The target is a bacterial IS5 family transposase, or possibly one domain of it: MSRPLVPDALWAVVEPLLPPEPPKPKGGRPRLSDRAALTGILFVLQSGIPWEMLPQEMGCGCGMTCWRRLRDWQEAGVWDRLQHALLDRLGRRNAIDFRRAALDSASVAGKKGGAQTGPNPTDRGKPGSKRHVLTDANGIPLAVRLTAANVHDSMMLEELVDAVPPIRQSWGRPRKRPSKLHADKAYDHRRCRRALTRRSIQPRIARRGVESSAGLGRHRWVVERTLAWFGQFRRLAVRYERRADIHAAFLTLASAIIAWRFVLRWFC

The starting binder is a nanobody, numbered sequentially along its chain: QLQLVESGGGLVQAGGSLRLSCTASGSAALAGWFRQGPGKEREFVAVISLSSGSTYYVDSVKGRFTISRDNAKNTLYLQMNSLKSEDTAVYYCAAVSASEPDTQYWGKGTRVTVSS

Every structure and outcome here is a computed prediction, and none has been tested in an experiment.

What happens with Val96Trp, in the binder's third binding loop, CDR3?

Result: The variant ranks worse than the starting design. Val96 rests against the target's Trp221 and Arg225, a turn apart on a helix, and with tryptophan the binder can no longer be placed reliably. The double ring may be too large for that space.

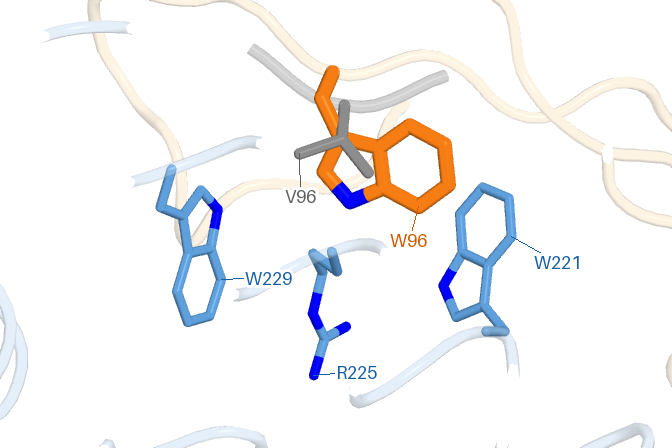
Val96Trp laid onto the earlier pose, with the old side chain gray, the new one orange, and target Trp221, Arg225 and Trp229 blue. In every panel, a dashed line is a polar contact in that particular model; the text counts only contacts that most of the models share.

What about a smaller side chain at the same position, Val96Ala?

Result: Predicted affinity is again lower, and the binding pose is uncertain. A lone methyl group probably cannot cover the target's Trp221 and Arg225 as valine's branched side chain does.

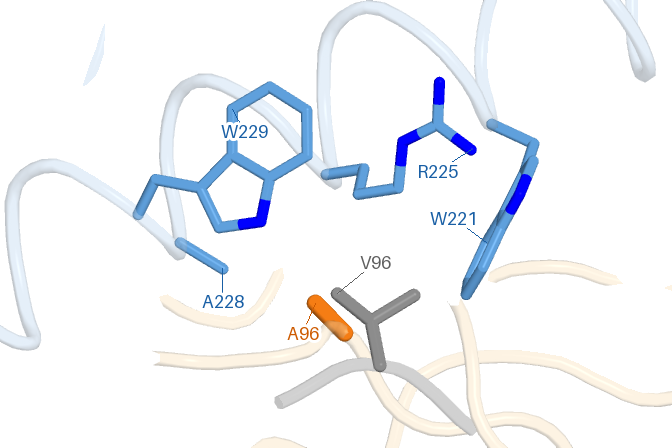
Val96Ala beside target Trp221, Arg225, Ala228 and Trp229.

How does Val96Tyr fare when paired with Ala98Ser, further along CDR3?

Result: The pair ranks worse, so the starting design stays. Ala98 lies against the target's Gln232 and forms a backbone hydrogen bond with it, but the variant gives no dependable structure to compare. Tyrosine may crowd the space valine fills, though either mutation could be responsible.

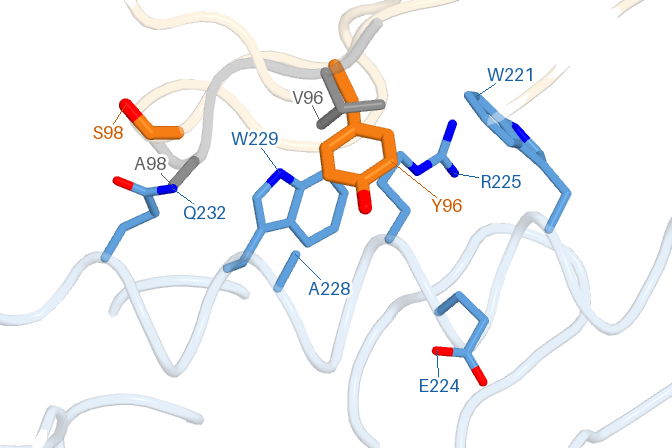
Val96Tyr and Ala98Ser with target Trp221, Arg225, Ala228 and Gln232.

What do Pro101Phe and Gln104Glu do at the far end of CDR3?

Result: This variant ranks better and becomes the best design so far. Pro101 touches the target's Trp229 and Arg261; phenylalanine keeps these, reaches Ile258 and Phe262, and adds a backbone hydrogen bond to Arg265. Glu104 preserves glutamine's hydrogen bond to target Trp221 and turns the one to Arg225 into a salt bridge.

The binder's Asp102 also gains a salt bridge to Arg225, while its Phe44 loses contact with target Trp221 and its Tyr56 with target Glu224. Both an aromatic ring on a largely hydrophobic patch and an acid beside arginine plausibly help, but their shares cannot be separated.

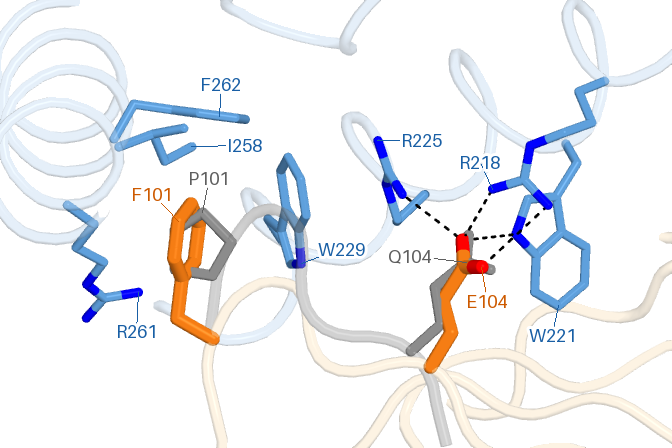
Pro101Phe and Gln104Glu among target Trp221, Arg225, Trp229, Ile258, Arg261 and Phe262.

With those mutations carried forward, what follows from Tyr56His, just past CDR2, and Ser97Asp in CDR3?

Result: Predicted affinity is far lower. Tyr56 leans on the target's Arg220 and Ser97 only grazes its Gln232; after the mutations, no clear binding arrangement emerges. Histidine may cover the arginine less well, or aspartate may disturb the loop.

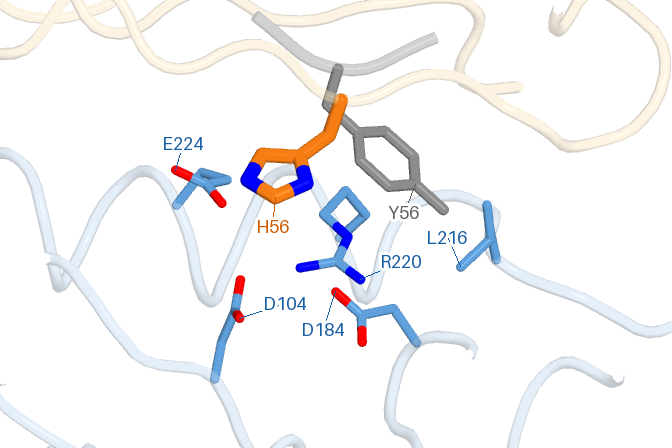
Tyr56His near target Leu216, Arg220 and Glu224.

What is the effect of Ala94Met, at the base of CDR3?

Result: It ranks far worse than the best design so far. Alanine's methyl group sits directly against the target's Trp221, and with methionine the complex cannot be modelled with confidence. The longer side chain probably takes up room that the tryptophan needs.

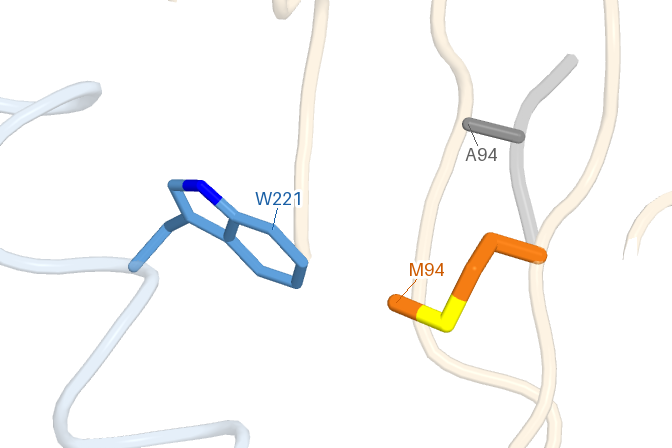
Ala94Met next to target Trp221.

How about Leu30Val in CDR1, together with Ala98Ser?

Result: The variant ranks worse. Leu30 spans the target's Trp221, Glu224 and Arg225, while Ala98 now only brushes its Gln232. The new contacts are uncertain, but valine may be too short to do leucine's job. Ala98Ser again has a partner, so its own effect is unknown.

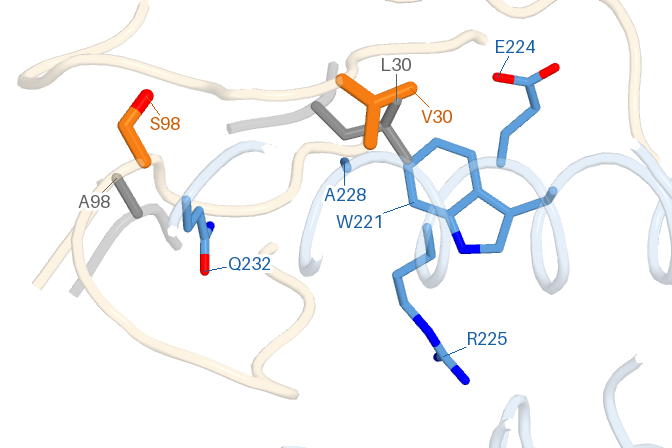
Leu30Val and Ala98Ser with target Trp221, Glu224, Arg225 and Gln232.

What if Gly32Ile, just after CDR1, is combined with Ala95Gly at the start of CDR3?

Result: Together they rank far worse. Both original residues make only glancing contact with the target's Trp221, and the variant has no trustworthy pose. Those contacts explain little, although isoleucine might crowd the tryptophan and glycine might loosen the base of the loop.

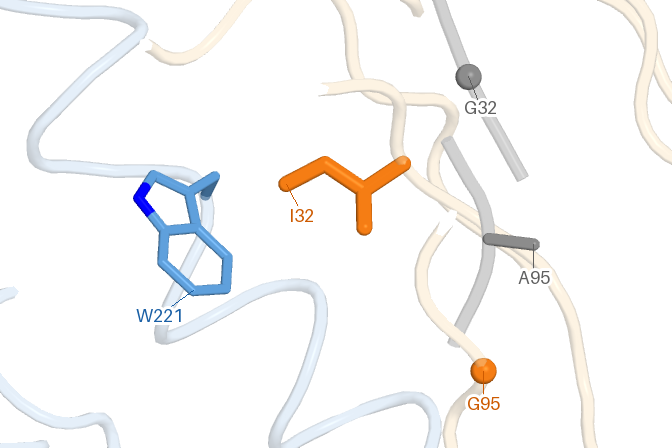
Gly32Ile and Ala95Gly around target Trp221.

What does Ser97Gly do on its own?

Result: It leaves predicted affinity far lower. Ser97 hardly meets the target's Gln232, so lost contact does not account for the drop, or for the binder's now uncertain placement. Glycine allows more backbone conformations, and serine may be helping CDR3 hold its shape.

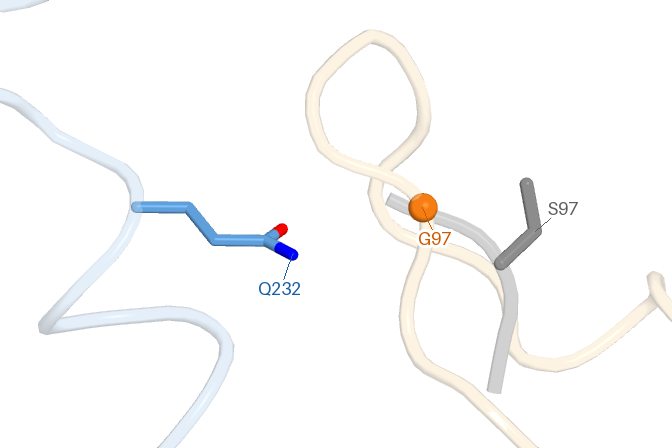
Ser97Gly near target Gln232.

How do two conservative mutations in CDR3, Phe101Tyr and Glu104Asp, compare with the best design so far?

Result: They rank far worse. Phe101 occupies the target's patch around Trp229 and Phe262, and Glu104 links its Trp221 and Arg225; the variant's structure is too doubtful to show what survives. Tyrosine adds a hydroxyl and aspartate shortens the acid's reach by a carbon, and either could matter.

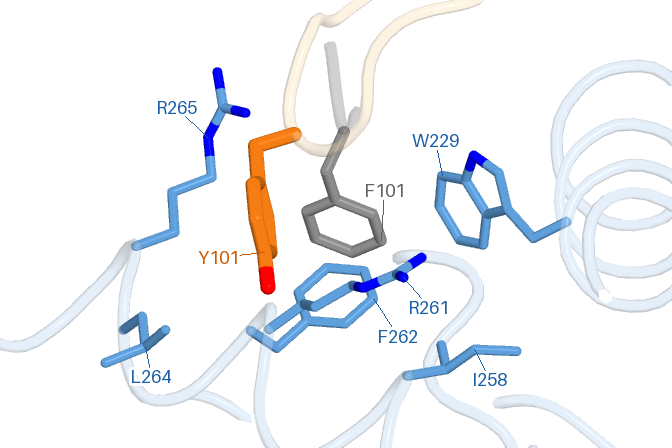
Phe101Tyr laid onto the earlier pose, with target Trp229, Ile258, Arg261, Phe262 and Arg265.

And Phe101Tyr alone?

Result: This also ranks far worse, so Phe101 stays. The added hydroxyl is enough to leave the pose unresolved. It probably points into the target's Trp229, Ile258 and Phe262, where it may lack room or shed water without finding a hydrogen bond partner. This does not tell us whether Glu104Asp is harmless.

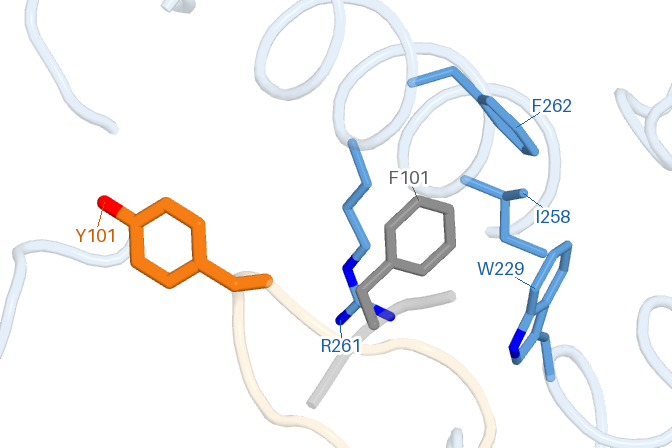
Phe101Tyr overlaid on the earlier pose, beside target Trp229, Ile258, Arg261 and Phe262.

What happens with Val96Leu, which exchanges one aliphatic side chain for another?

Result: Predicted affinity is much lower. Valine's contacts with target Trp221 and Arg225 give way to an ill-defined complex. Since alanine, tryptophan and leucine each lose to valine, the site seems to select for size and shape as well as hydrophobicity.

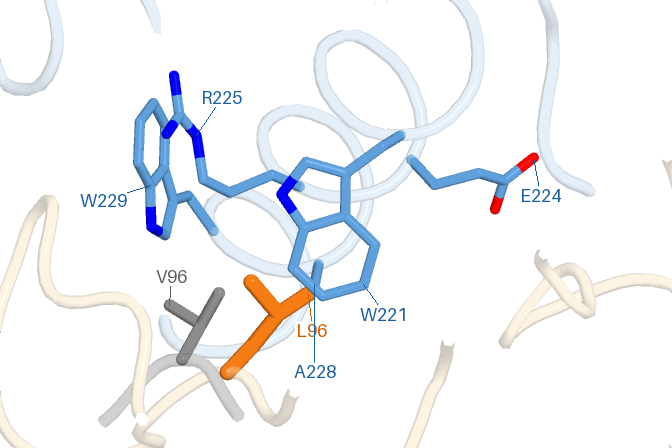
Val96Leu with target Trp221, Glu224, Arg225, Ala228 and Trp229.

What does Ala29Leu do in CDR1?

Result: The variant ranks far better and is now the best design so far. Alanine scarcely reaches the target's Ala228 and Gln232, whereas leucine settles against both, and the binder's Phe44 regains contact with target Trp221. The small Ala228 probably leaves an open stretch of helix surface that a larger nonpolar side chain can cover.

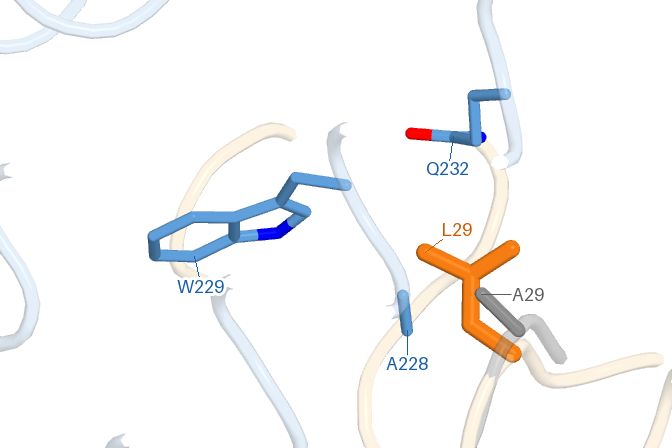
Ala29Leu beside target Ala228, Trp229 and Gln232.

With Leu29 in place, what comes of Val96Ser and the reversion Phe101Pro?

Result: The combination ranks far worse. Ser96 still touches the target's Arg225 but loses Trp221, and Pro101 retains target Trp229, Arg261 and Phe262 but loses Ile258. The binder's Asp102 gives up its salt bridge to Arg225 and its contact with Trp229, and its Ala98 loses a backbone hydrogen bond to Gln232.

New contacts, from binder Leu29 to target Trp229 and a salt bridge from binder Glu104 to target Arg218, do not compensate. Poorer hydrophobic packing along CDR3 is a likely cause, though neither mutation is isolated.

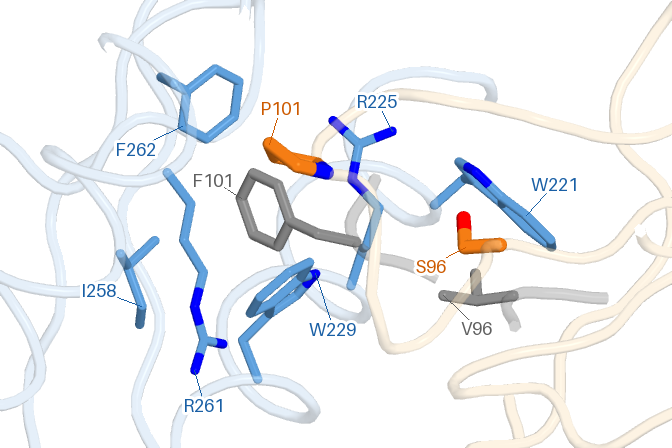
Val96Ser and Phe101Pro among target Trp221, Arg225, Trp229, Ile258 and Phe262.

Where does the design stand after Leu29Ala and Glu104Asp?

Result: Its predicted affinity is far lower. Leu29Ala undoes the large gain made at the target's Ala228 and Gln232, which could alone explain the ranking. Yet the earlier design with Ala29 and Glu104 has a well-defined pose and this one does not, suggesting that aspartate is too short to engage target Trp221 and Arg225 as glutamate does.

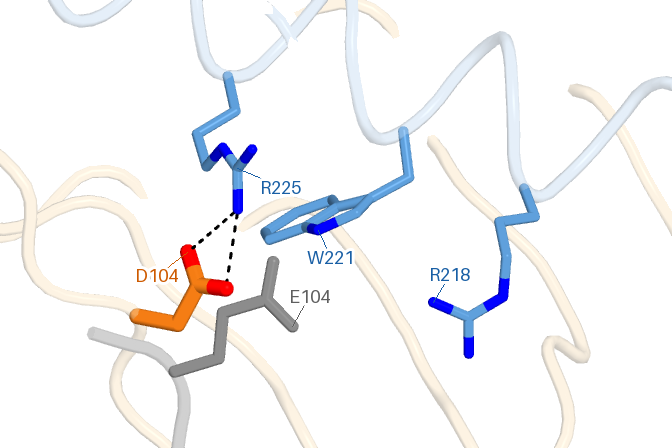
Glu104Asp near target Arg218, Trp221 and Arg225.

What about Ser49Asn in CDR2, combined with Tyr56Glu?

Result: Predicted affinity is higher, and both mutations are carried forward. Glu56 keeps tyrosine's contact with the target's Arg220 and adds a salt bridge to it. It also lies against target Glu224, a potentially repulsive neighbor that the binder's Val47 now touches too. Ser49 has no consistent target contact, and Asn49 only skims target Ala228. The salt bridge is a plausible source of the gain, but a contribution from Asn49 cannot be excluded.

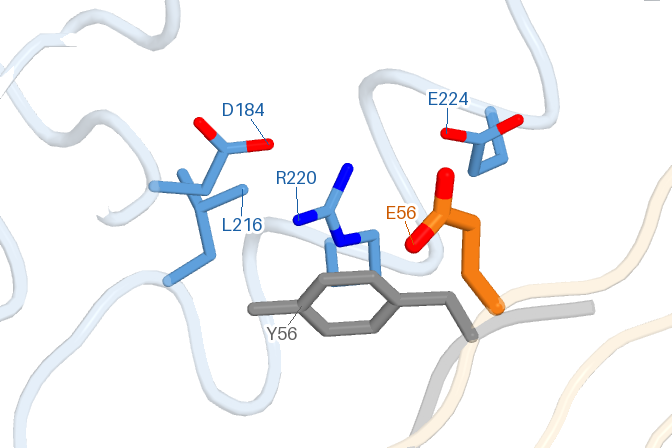
Tyr56Glu with target Asp184, Leu216, Arg220 and Glu224.

How do Val47Tyr, at the edge of CDR2, and Phe101His fare together?

Result: The variant ranks far worse. Tyr47 keeps valine's contacts with the target's Trp221 and Glu224 and adds a hydrogen bond to Arg220, but the binder shifts. His101 leaves the hydrophobic patch and is only faintly in touch with target Gln232, while binder Val96 loses Trp221 and binder Phe44 loses Arg220.

Other contacts appear, including a backbone hydrogen bond from binder Ser97 to target Gln232, without making up the loss. Histidine may be too polar for the patch, or the bulky tyrosine may push the binder aside.

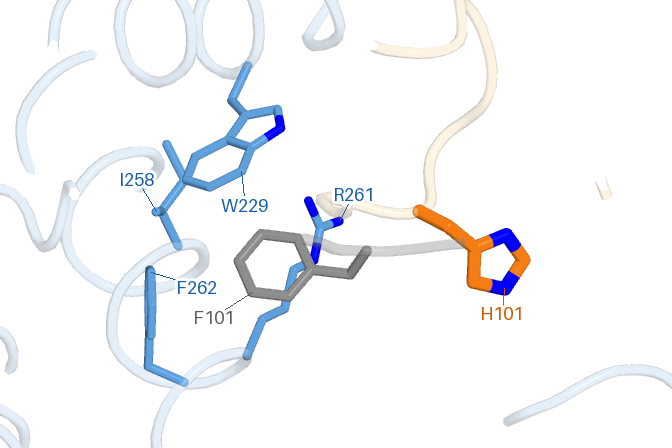
Phe101His with target Trp229, Ile258, Arg261 and Phe262.

The best design overall carries Ala29Leu, Ser49Asn, Tyr56Glu, Pro101Phe and Gln104Glu. It ranks far better than the start, and its interface is predicted with confidence.

Its sequence is: QLQLVESGGGLVQAGGSLRLSCTASGSALLAGWFRQGPGKEREFVAVINLSSGSTEYVDSVKGRFTISRDNAKNTLYLQMNSLKSEDTAVYYCAAVSASEFDTEYWGKGTRVTVSS

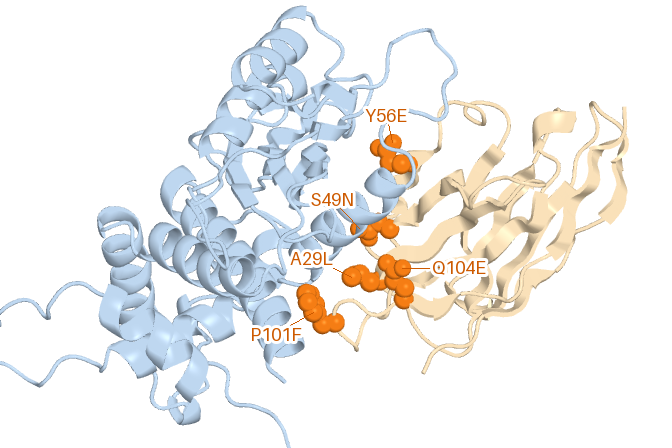
The final complex, with the target pale blue, the binder pale orange and the side chains that differ from the start as orange spheres.

What, then, does this target want from a binder? The predictions favor a close nonpolar fit around the target's Trp221, supplied by binder Leu30, Phe34, Phe44, Val47, Ala94 and Val96, with a small side chain at 94 and valine at 96. They favor extending that surface with leucine at 29, against target Ala228, Trp229 and Gln232, and phenylalanine at 101, against target Trp229, Ile258, Arg261 and Phe262.

Around this core, the favored designs place acids beside the target's arginines: Glu56 at Arg220, Asp102 at Arg225 and Arg265, and Glu104 at Arg225, where it also accepts a hydrogen bond from Trp221. Like charges remain close at binder Glu56 and target Glu224, and at binder Lys62 and target Lys185, at an unknown cost.

The predictions argue against enlarging Ala94, resizing Val96, putting glycine at 97 or adding a hydroxyl to Phe101, and less directly against shortening Glu104. In these models, extra bulk pays at positions 29 and 101, where there is more target surface to reach, and is disfavored in the snug space around Trp221.